# An antibody Fv against the ParE helical face

The binder covered a largely helical face of the plasmid stabilization system protein ParE from Gammaproteobacteria, where a hydrophobic patch lay among charged side chains. All structures and outcomes here were computed rather than measured.

Target sequence: MRLKFTHESFNDLVRLREFIAEKNPSAAEKYARKLMSTIQNLIINPELGKILDEKPDVRELVAGNYIVRYSLRGDIIYILKVWHGKEYR

Starting Fv: VH: EVQLVESGGGLVKPGGSLKLSCAASGFTFSDYAMSWVRQTPEKRLEWVAMIDEDGDNKYYPDSVKGRFTISRDNAKNTLYLQMSSLRSEDTAMYYCARYRLFTMFDYWGQGTLVTVSS VL: DIQMTQSPASQSASLGESVTITCLASQTDYVAVAWYQQKPGKSPQLLIYANDKLHDGVPSRFSGSGSGTKFSFKISSLQAEDFVSYYCQQTLEEPYTFGGGTKLEIK

Predicted starting complex, target first:
């Protein structure tokens, strides 16, 4: 399995890192690495996320405070969207 | 102020070895992945090595894999590139660069010149 | 490996004009790019990252855009210091390959 990012999901990751970087650039880098490592675990466990009822090709992984929306297409894992759970409160 | 200062370049014969150093200051060195990027006489830029913050993971393109070794000493705020089995096509200006995930190389040193010539 | 085809290799323009430099990625999937400026005798400096985001301290006359595999870098209202070289880089996957560069020359 290989990971691929969309334009939206890549921008999501940049946005999430930059939010922390306004206060502490070093903490933002550590945060970004941890989030990426969590996403990369899908290479080993591609079906870890739950299938969405309304979109059977789409899965969501909840990892701590973060939600990763992704799709499996052959041997490729497409990361579609990433957000913090509090962004929709 | 972020500063990266490379040293150790010079003239070396084909098949020879050379070790480059990069002294870092103005940031917490151990919090950042670091990279080496070279620029050939034809002005082409090539990524040649990357090392994570702890030094546990090292990455190379096929063109230098097995010949170059990146390393770091976080206690000395220093990045290294050990080059061996040097070829004429390795002649380049070698830059030390700070890596940020999703941004790539936000700060570069001034470079050190490596010339591989008979 | 993703190859980046940067064009043009050189371009002439006058002060106050706008120019656009293009990079094409060799694959059909989404690619993320960065843009660098290099003055003679100096190292490259980051201008644009993540396709369209200005690095801190970069003047707003510099911009990036693009989607898929085609990416553009634009300089509006050219200043004398802008007549130097520019490089794109794909930033998605190793090896992180660069475009061939564009030298911008004053007319």
């Amino acid at each position: 399995m290989r990971l691929k990012f969309t334009h939206e999901s890549f921008n999501d990751l940049v946005r999430l890192r930059e939010f922390i970087a306004e206060k502490n650039p070093s903490a933002a880098e550590k945060y970004a690495r941890k989030l990426m490592s969590t996403i990369q675990n899908l290479i080993i466990n591609p079906e870890l996320g739950k299938i969405l009822d309304e979109k059977p090709d789409v899965r969501e992984l909840v990892a701590g405070n973060y939600i990763v929306r992704y799709s499996l297409r052959g041997d490729i894992i497409y990361i579609l969207k990433v957000w913090h759970g509090k962004e929709y409160r | 102020e972020v500063q990266l200062v490379e040293s150790g370049g010079g003239l070396v014969k084909p098949g020879g070895s050379l070790k480059l150093s990069c002294a870092a200051s103005g940031f917490t060195f151990s919090d950042y992945a670091m990279s080496w990027v070279r620029q050939t006489p034809e002005k082409r830029l090539e990524w040649v090595a990357m090392i994570d913050e702890d030094g546990d993971n090292k990455y190379y393109p096929d063109s230098v894999k097995g010949r170059f070794t990146i390393s770091r000493d976080n206690a000395k705020n220093t990045l290294y590139l050990q080059m061996s089995s040097l070829r004429s096509e390795d002649t380049a200006m070698y830059y030390c660069a700070r890596y940020r995930l999703f941004t790539m190389f936000d700060y570069w040193g001034q470079g050190t010149l490596v010339t591989v010539s008979s | 490996d993703i190859q980046m085809t940067q064009s043009p290799a050189s371009q002439s323009a006058s002060l106050g004009e706008s120019v656009t430099i293009t990079c094409l990625a060799s694959q059909t999937d989404y690619v993320a790019v960065a843009w660098y400026q290099q003055k003679p005798g100096k190292s490259p400096q980051l201008l644009i990252y993540a396709n369209d985001k200005l690095h801190d301290g970069v003047p707003s006359r510099f911009s990036g855009s693009g989607s898929g595999t085609k990416f553009s870098f634009k300089i509006s209202s050219l200043q004398a210091e802008d007549f130097v070289s520019y490089y794109c880089q794909q930033t998605l996957e190793e090896p992180y390959t660069f475009g061939g560069g564009t030298k911008l020359e004053i007319k």

Numbering runs sequentially along each chain rather than by an antibody scheme. Binder residues are marked VH or VL, and unmarked residues belong to the target.

In the starting model, VH CDR-H3 lay against F10, L13, V14, A32 and M36, bordered by R17, E18, E29 and R33. The VL loops covered F10 and the stretch from K4 to H7. Each design was built on, and compared with, the best one so far, called the baseline.

## 1. VH L101T/F102T

The predicted call for VH L101T/F102T was enhanced binding. In CDR-H3, VH T101 kept the leucine's packing on A32 and M36 and its backbone hydrogen bond to E29. It lost the backbone bond to R17 but added a side-chain bond to E29. VH T102 still covered F10, L13 and V14, although it no longer reached M36.

Elsewhere, VH D31 gained packing on K30, while the VH T103 bond to R17 and VL A50 packing on F10 disappeared. Threonine offers both a methyl and a hydroxyl, which may suit a greasy patch with a charged rim, but neither mutation could be credited alone. The pair became the baseline.

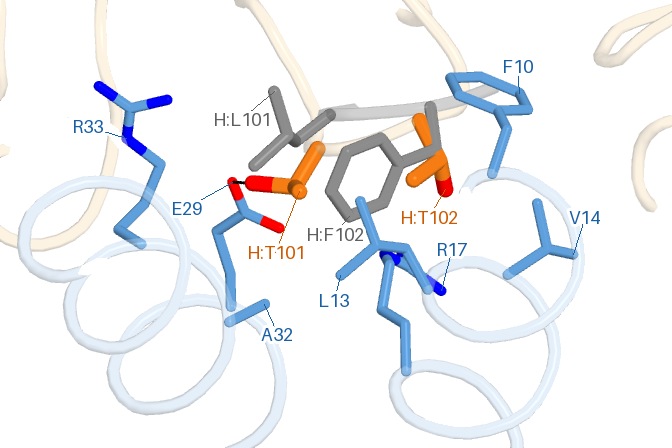
VH L101T/F102T with target F10, L13, V14, R17, E29, A32 and R33, showing old side chains in gray, new ones in orange and target residues in blue. Here and below, any dashes link polar atoms that lie close in one sampled model; the text follows the consensus of the predictions, so the two can differ.

## 2. VH D31E/T102N

Much weaker binding was computed for VH D31E/T102N. VH D31 in CDR-H1 had rested on K30, and VH T102 on the hydrophobic patch. The variant could not be placed reliably, so its contacts were unknown. A polar amide on that patch was a plausible cause, though the longer acid could also have contributed.

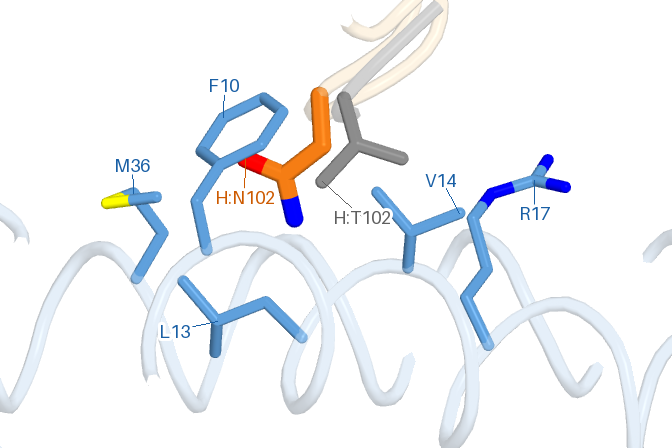
VH T102N with target F10, L13, V14, R17 and M36.

## 3. VH R100A/T101I

Compared with the baseline, VH R100A/T101I showed a large loss of predicted affinity. VH R100 in CDR-H3 had lain against R17 despite their like charges, whereas alanine only grazed E29. VH I101 added packing on R33 but had no hydroxyl to bond with E29. VH D31 also lost contact with K30, and VH T102 with F10, suggesting that the fit had loosened more widely.

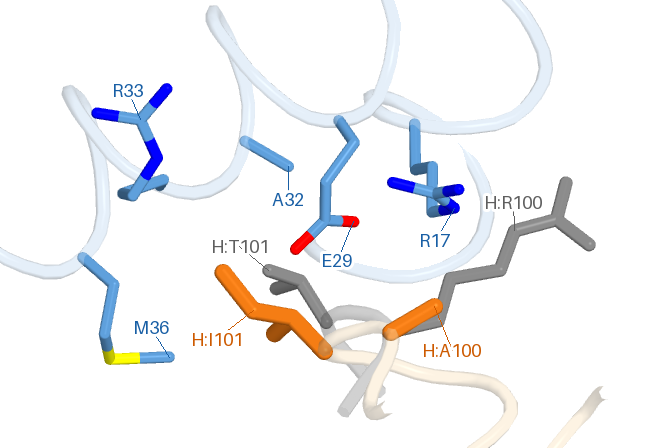
VH R100A/T101I with target R17, E29, A32, R33 and M36.

## 4. VL Y30F

The modelled verdict on VL Y30F was an improved binder. This CDR-L1 ring packed on T6, H7 and F10 both before and after, so the contacts did not explain the gain. One possibility was that the tyrosine hydroxyl had been partly buried without a good partner. The mutation joined the two threonines in the baseline.

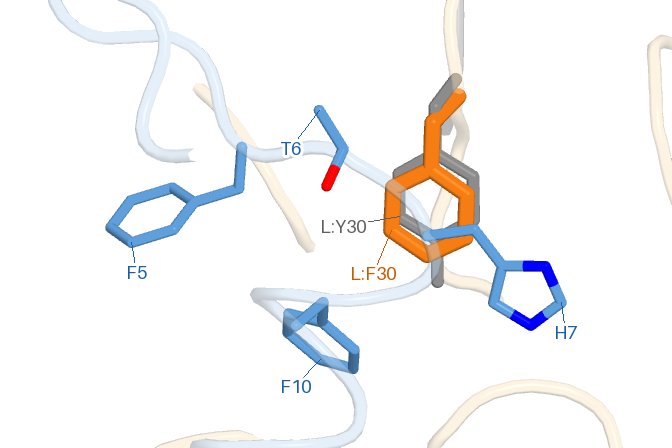
VL Y30F with target F5, T6, H7 and F10.

## 5. VH E53H with VL T91Y

Predicted affinity for VH E53H with VL T91Y was severely compromised. VH E53 in CDR-H2 had formed a salt bridge with R33. Histidine still packed there and made a hydrogen bond, but lacked the negative charge. In CDR-L3, VL T91 had made no consistent contact, while the tyrosine reached F10, as did VL A50. The added packing apparently could not make up for the lost charge pair, although the tyrosine may have carried its own cost.

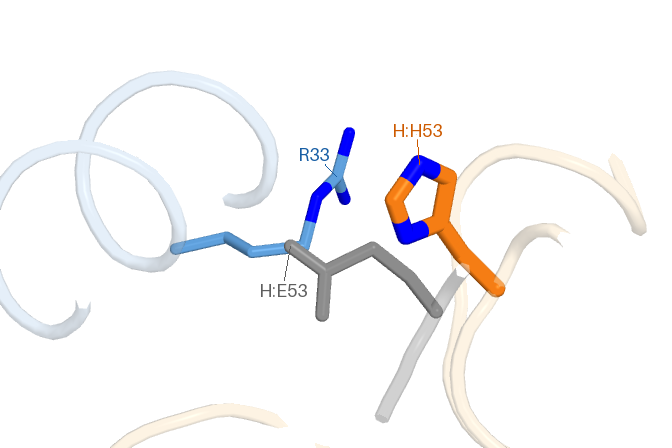
VH E53H with target R33.

## 6. VH R100A/T101I

On the baseline containing VL F30, the predicted call for VH R100A/T101I was sharply reduced binding. VH A100 only skimmed R17 and E29. VH I101 made backbone bonds to both and packed on A32, R33 and M36, but the side-chain bond to E29 was again missing. New packing of VL D29 on K4 and VL A50 on F10 did not rescue the design.

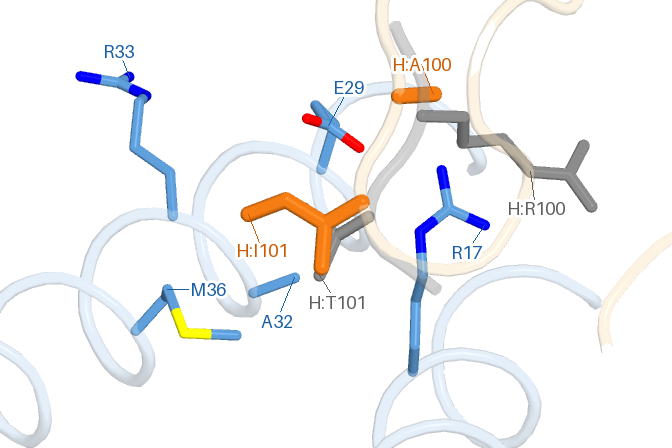
VH R100A/T101I with target R17, E29, A32, R33 and M36.

## 7. VH E53H

Far weaker binding was computed for VH E53H alone. No dependable pose emerged, but this mutation was evidently enough for a large loss without VL T91Y. The simplest inference was that R33 needed the glutamate's opposing charge.

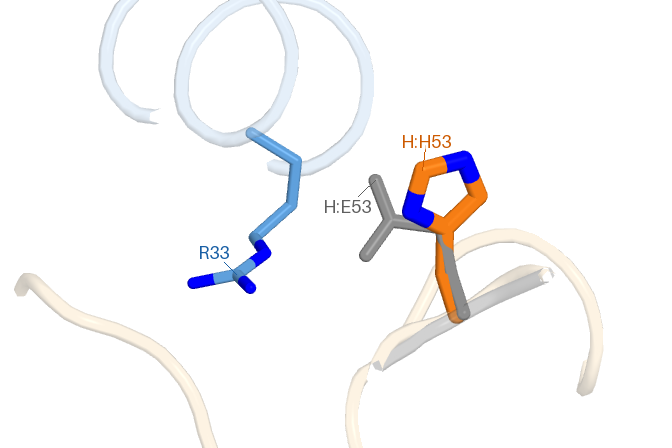
VH E53H with target R33, with the variant laid onto the earlier design's pose.

## 8. VH R100A

Against the baseline, VH R100A showed a loss of predicted affinity. Alanine made only glancing contact with R17 and E29, so the arginine's packing on R17 seemed to be worth more than any repulsion between them. The drop was smaller than in design 6, implying that VH T101I had added a penalty there.

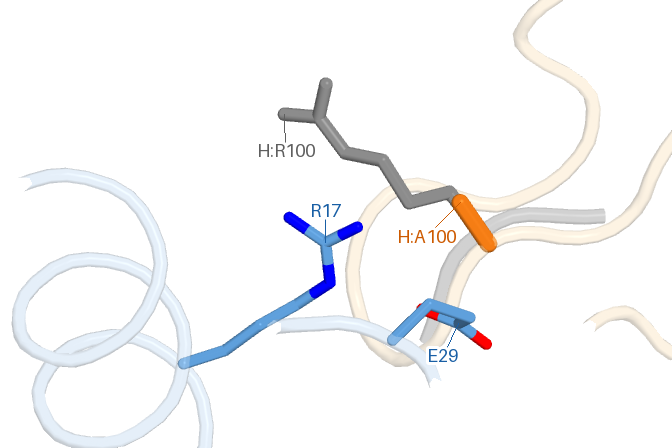
VH R100A with target R17 and E29.

## 9. VH R100A with VL K53R

The modelled verdict on VH R100A with VL K53R was an impaired binder. VL K53 in CDR-L2 had only brushed V14 and E18, whereas arginine packed on both and formed a salt bridge with E18. VH T101 also regained a backbone bond to R17. However, VH A100 again gave up the packing on R17, and the outcome resembled that of VH R100A alone.

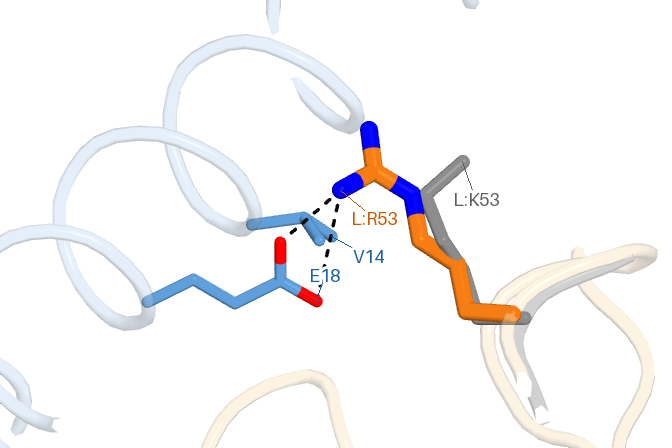
VL K53R with target V14 and E18.

## 10. VH R100A with VL D29E

Predicted affinity for VH R100A with VL D29E was compromised. VL D29 in CDR-L1 had lacked a stable contact, and the longer glutamate reached K4 to form a salt bridge. VH D31 gained a hydrogen bond to S26, and VH T101 a backbone bond to R17. As in design 9, extra polar contacts did not appear to offset the packing lost at VH position 100.

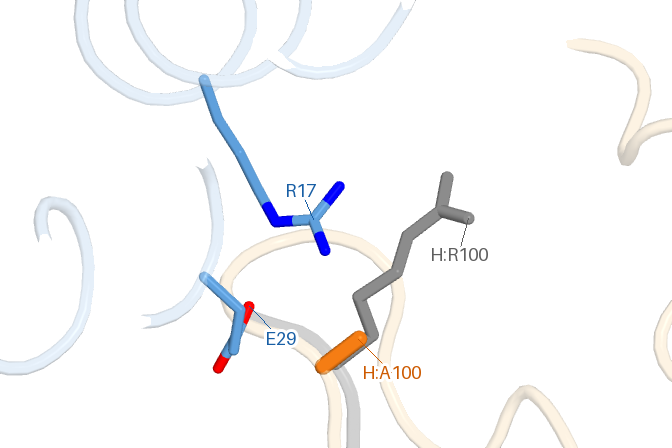
VH R100A with target R17 and E29.

## 11. VH E53H with VL K53R

The predicted call for VH E53H with VL K53R was greatly reduced binding. The pose was too uncertain to show whether VL R53 reached E18. The result matched that of VH E53H alone, again pointing to the loss of the salt bridge with R33.

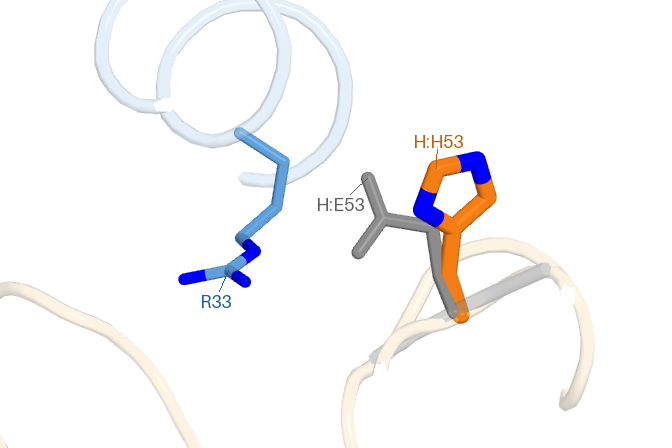
VH E53H with target R33, with the variant laid onto the earlier design's pose.

## 12. VH D31G with VL A32S

Weaker binding was computed for VH D31G with VL A32S. Glycine gave up the aspartate's packing on K30 and scarcely met E29. In CDR-L1, VL S32 touched F10 as the alanine had, but brought a hydroxyl to a nonpolar ring. Either change could have been responsible.

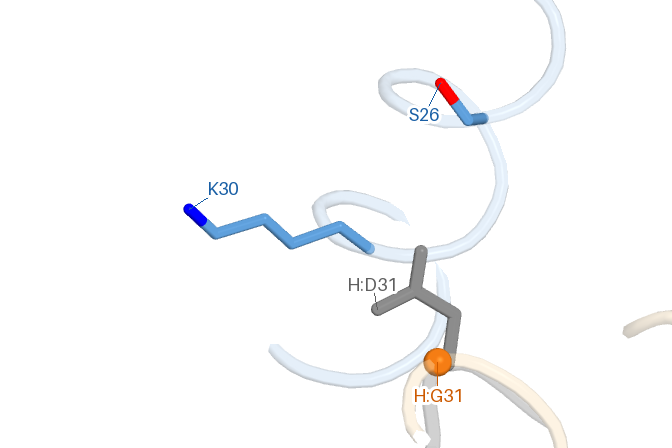
VH D31G with target S26 and K30.

## 13. VH D31T

Relative to the baseline, VH D31T showed essentially no change in predicted affinity. Threonine kept the packing on K30, and VL A50 picked up contact with F10. A negative charge therefore seemed unnecessary at this position. The baseline retained the aspartate.

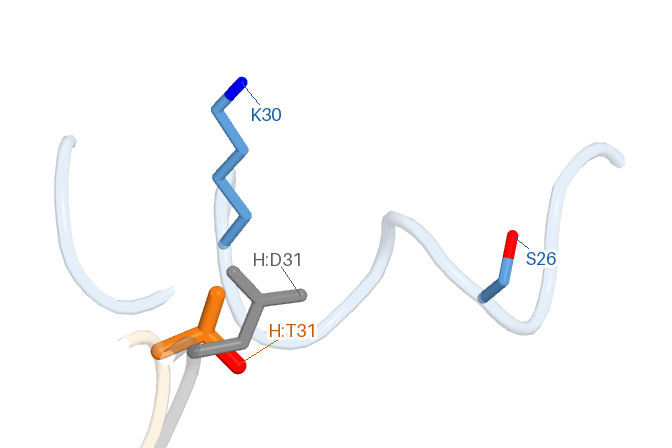
VH D31T with target S26 and K30.

## 14. VH Y99E with VL L92F

The modelled verdict on VH Y99E with VL L92F was a badly impaired binder. VH Y99 in CDR-H3 had lightly touched E29 and R33, while VL L92 in CDR-L3 had packed on F10. With no trustworthy pose, the cause remained open. The new acid might have repelled E29 or disturbed the loop, or the larger ring might have crowded F10.

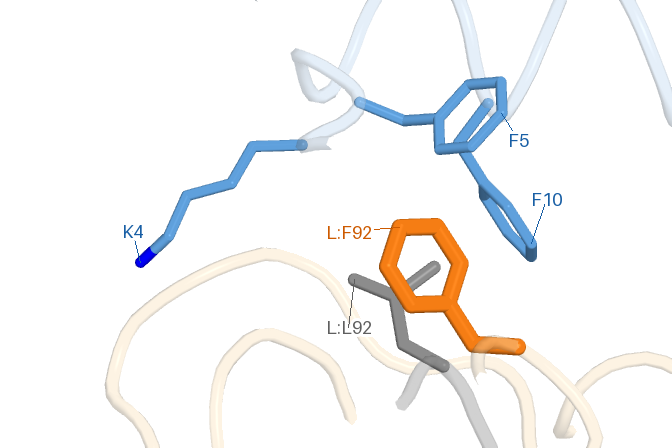
VL L92F with target K4, F5 and F10.

## 15. VL A50W

Predicted affinity for VL A50W was heavily compromised. In CDR-L2, alanine had made only marginal contact with F10 and V14, while tryptophan packed on both. The contacts alone did not explain the loss, but the bulky ring may have kept neighboring loops from seating well.

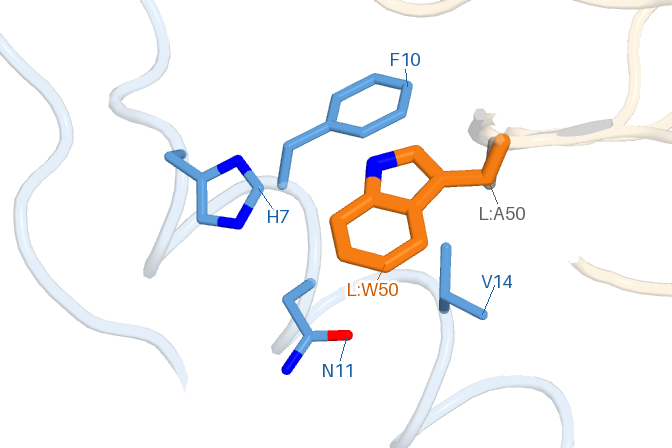
VL A50W with target H7, F10, N11 and V14.

## 16. VH T102N

The predicted call for VH T102N was strongly reduced binding. Asparagine kept contact with F10 but lost L13 and V14. Phenylalanine and threonine had each reached all three, suggesting that this position needed nonpolar surface that an amide could not supply. This mutation could by itself have accounted for the result of design 2.

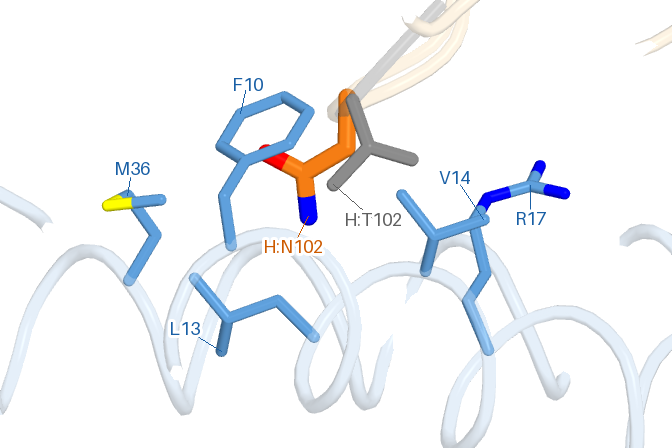
VH T102N with target F10, L13, V14, R17 and M36.

## The best design

Design 4, carrying VH L101T/F102T and VL Y30F, was the best overall. It was predicted to bind far better than the starting Fv, with moderate confidence in the modelled interface.

Final Fv: VH: EVQLVESGGGLVKPGGSLKLSCAASGFTFSDYAMSWVRQTPEKRLEWVAMIDEDGDNKYYPDSVKGRFTISRDNAKNTLYLQMSSLRSEDTAMYYCARYRTTTMFDYWGQGTLVTVSS VL: DIQMTQSPASQSASLGESVTITCLASQTDFVAVAWYQQKPGKSPQLLIYANDKLHDGVPSRFSGSGSGTKFSFKISSLQAEDFVSYYCQQTLEEPYTFGGGTKLEIK

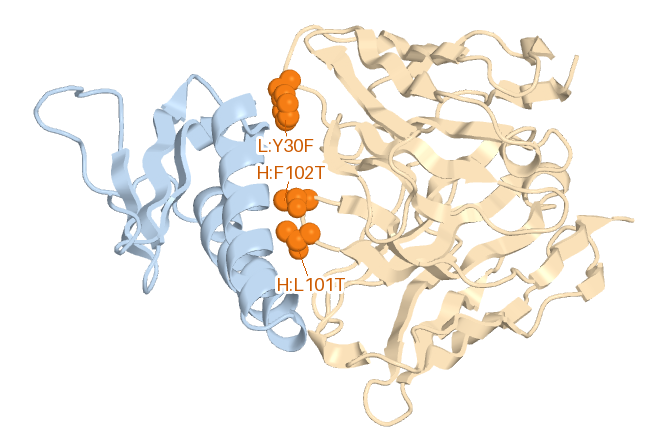
The whole final complex, with the target in pale blue, the binder in pale orange and the side chains that differ from the start as orange spheres.

## What this target wants from a binder

The predictions favored compact contact with the hydrophobic patch, supported by polar partners around its rim. Threonines worked together at VH 101 and 102, the first bonding to E29 while resting on A32 and M36, the second covering F10, L13 and V14. Phenylalanine was preferred to tyrosine at VL 30, against T6, H7 and F10.

At the rim, the predictions favored glutamate at VH 53 opposite R33 and the long arginine at VH 100 against R17. VH 31 accepted either aspartate or threonine beside K30. The final model also placed VH Y32 on E29, VL A32 and VL L92 on F10, VL Y49 in a hydrogen bond with E18, and VL E93 in a salt bridge with K4, though none was tested alone.

The changes to avoid, by prediction, were histidine at VH 53, alanine at VH 100, asparagine at VH 102, tryptophan at VL 50 and probably isoleucine at VH 101. New salt bridges to K4 or E18 did not compensate for shortening VH R100.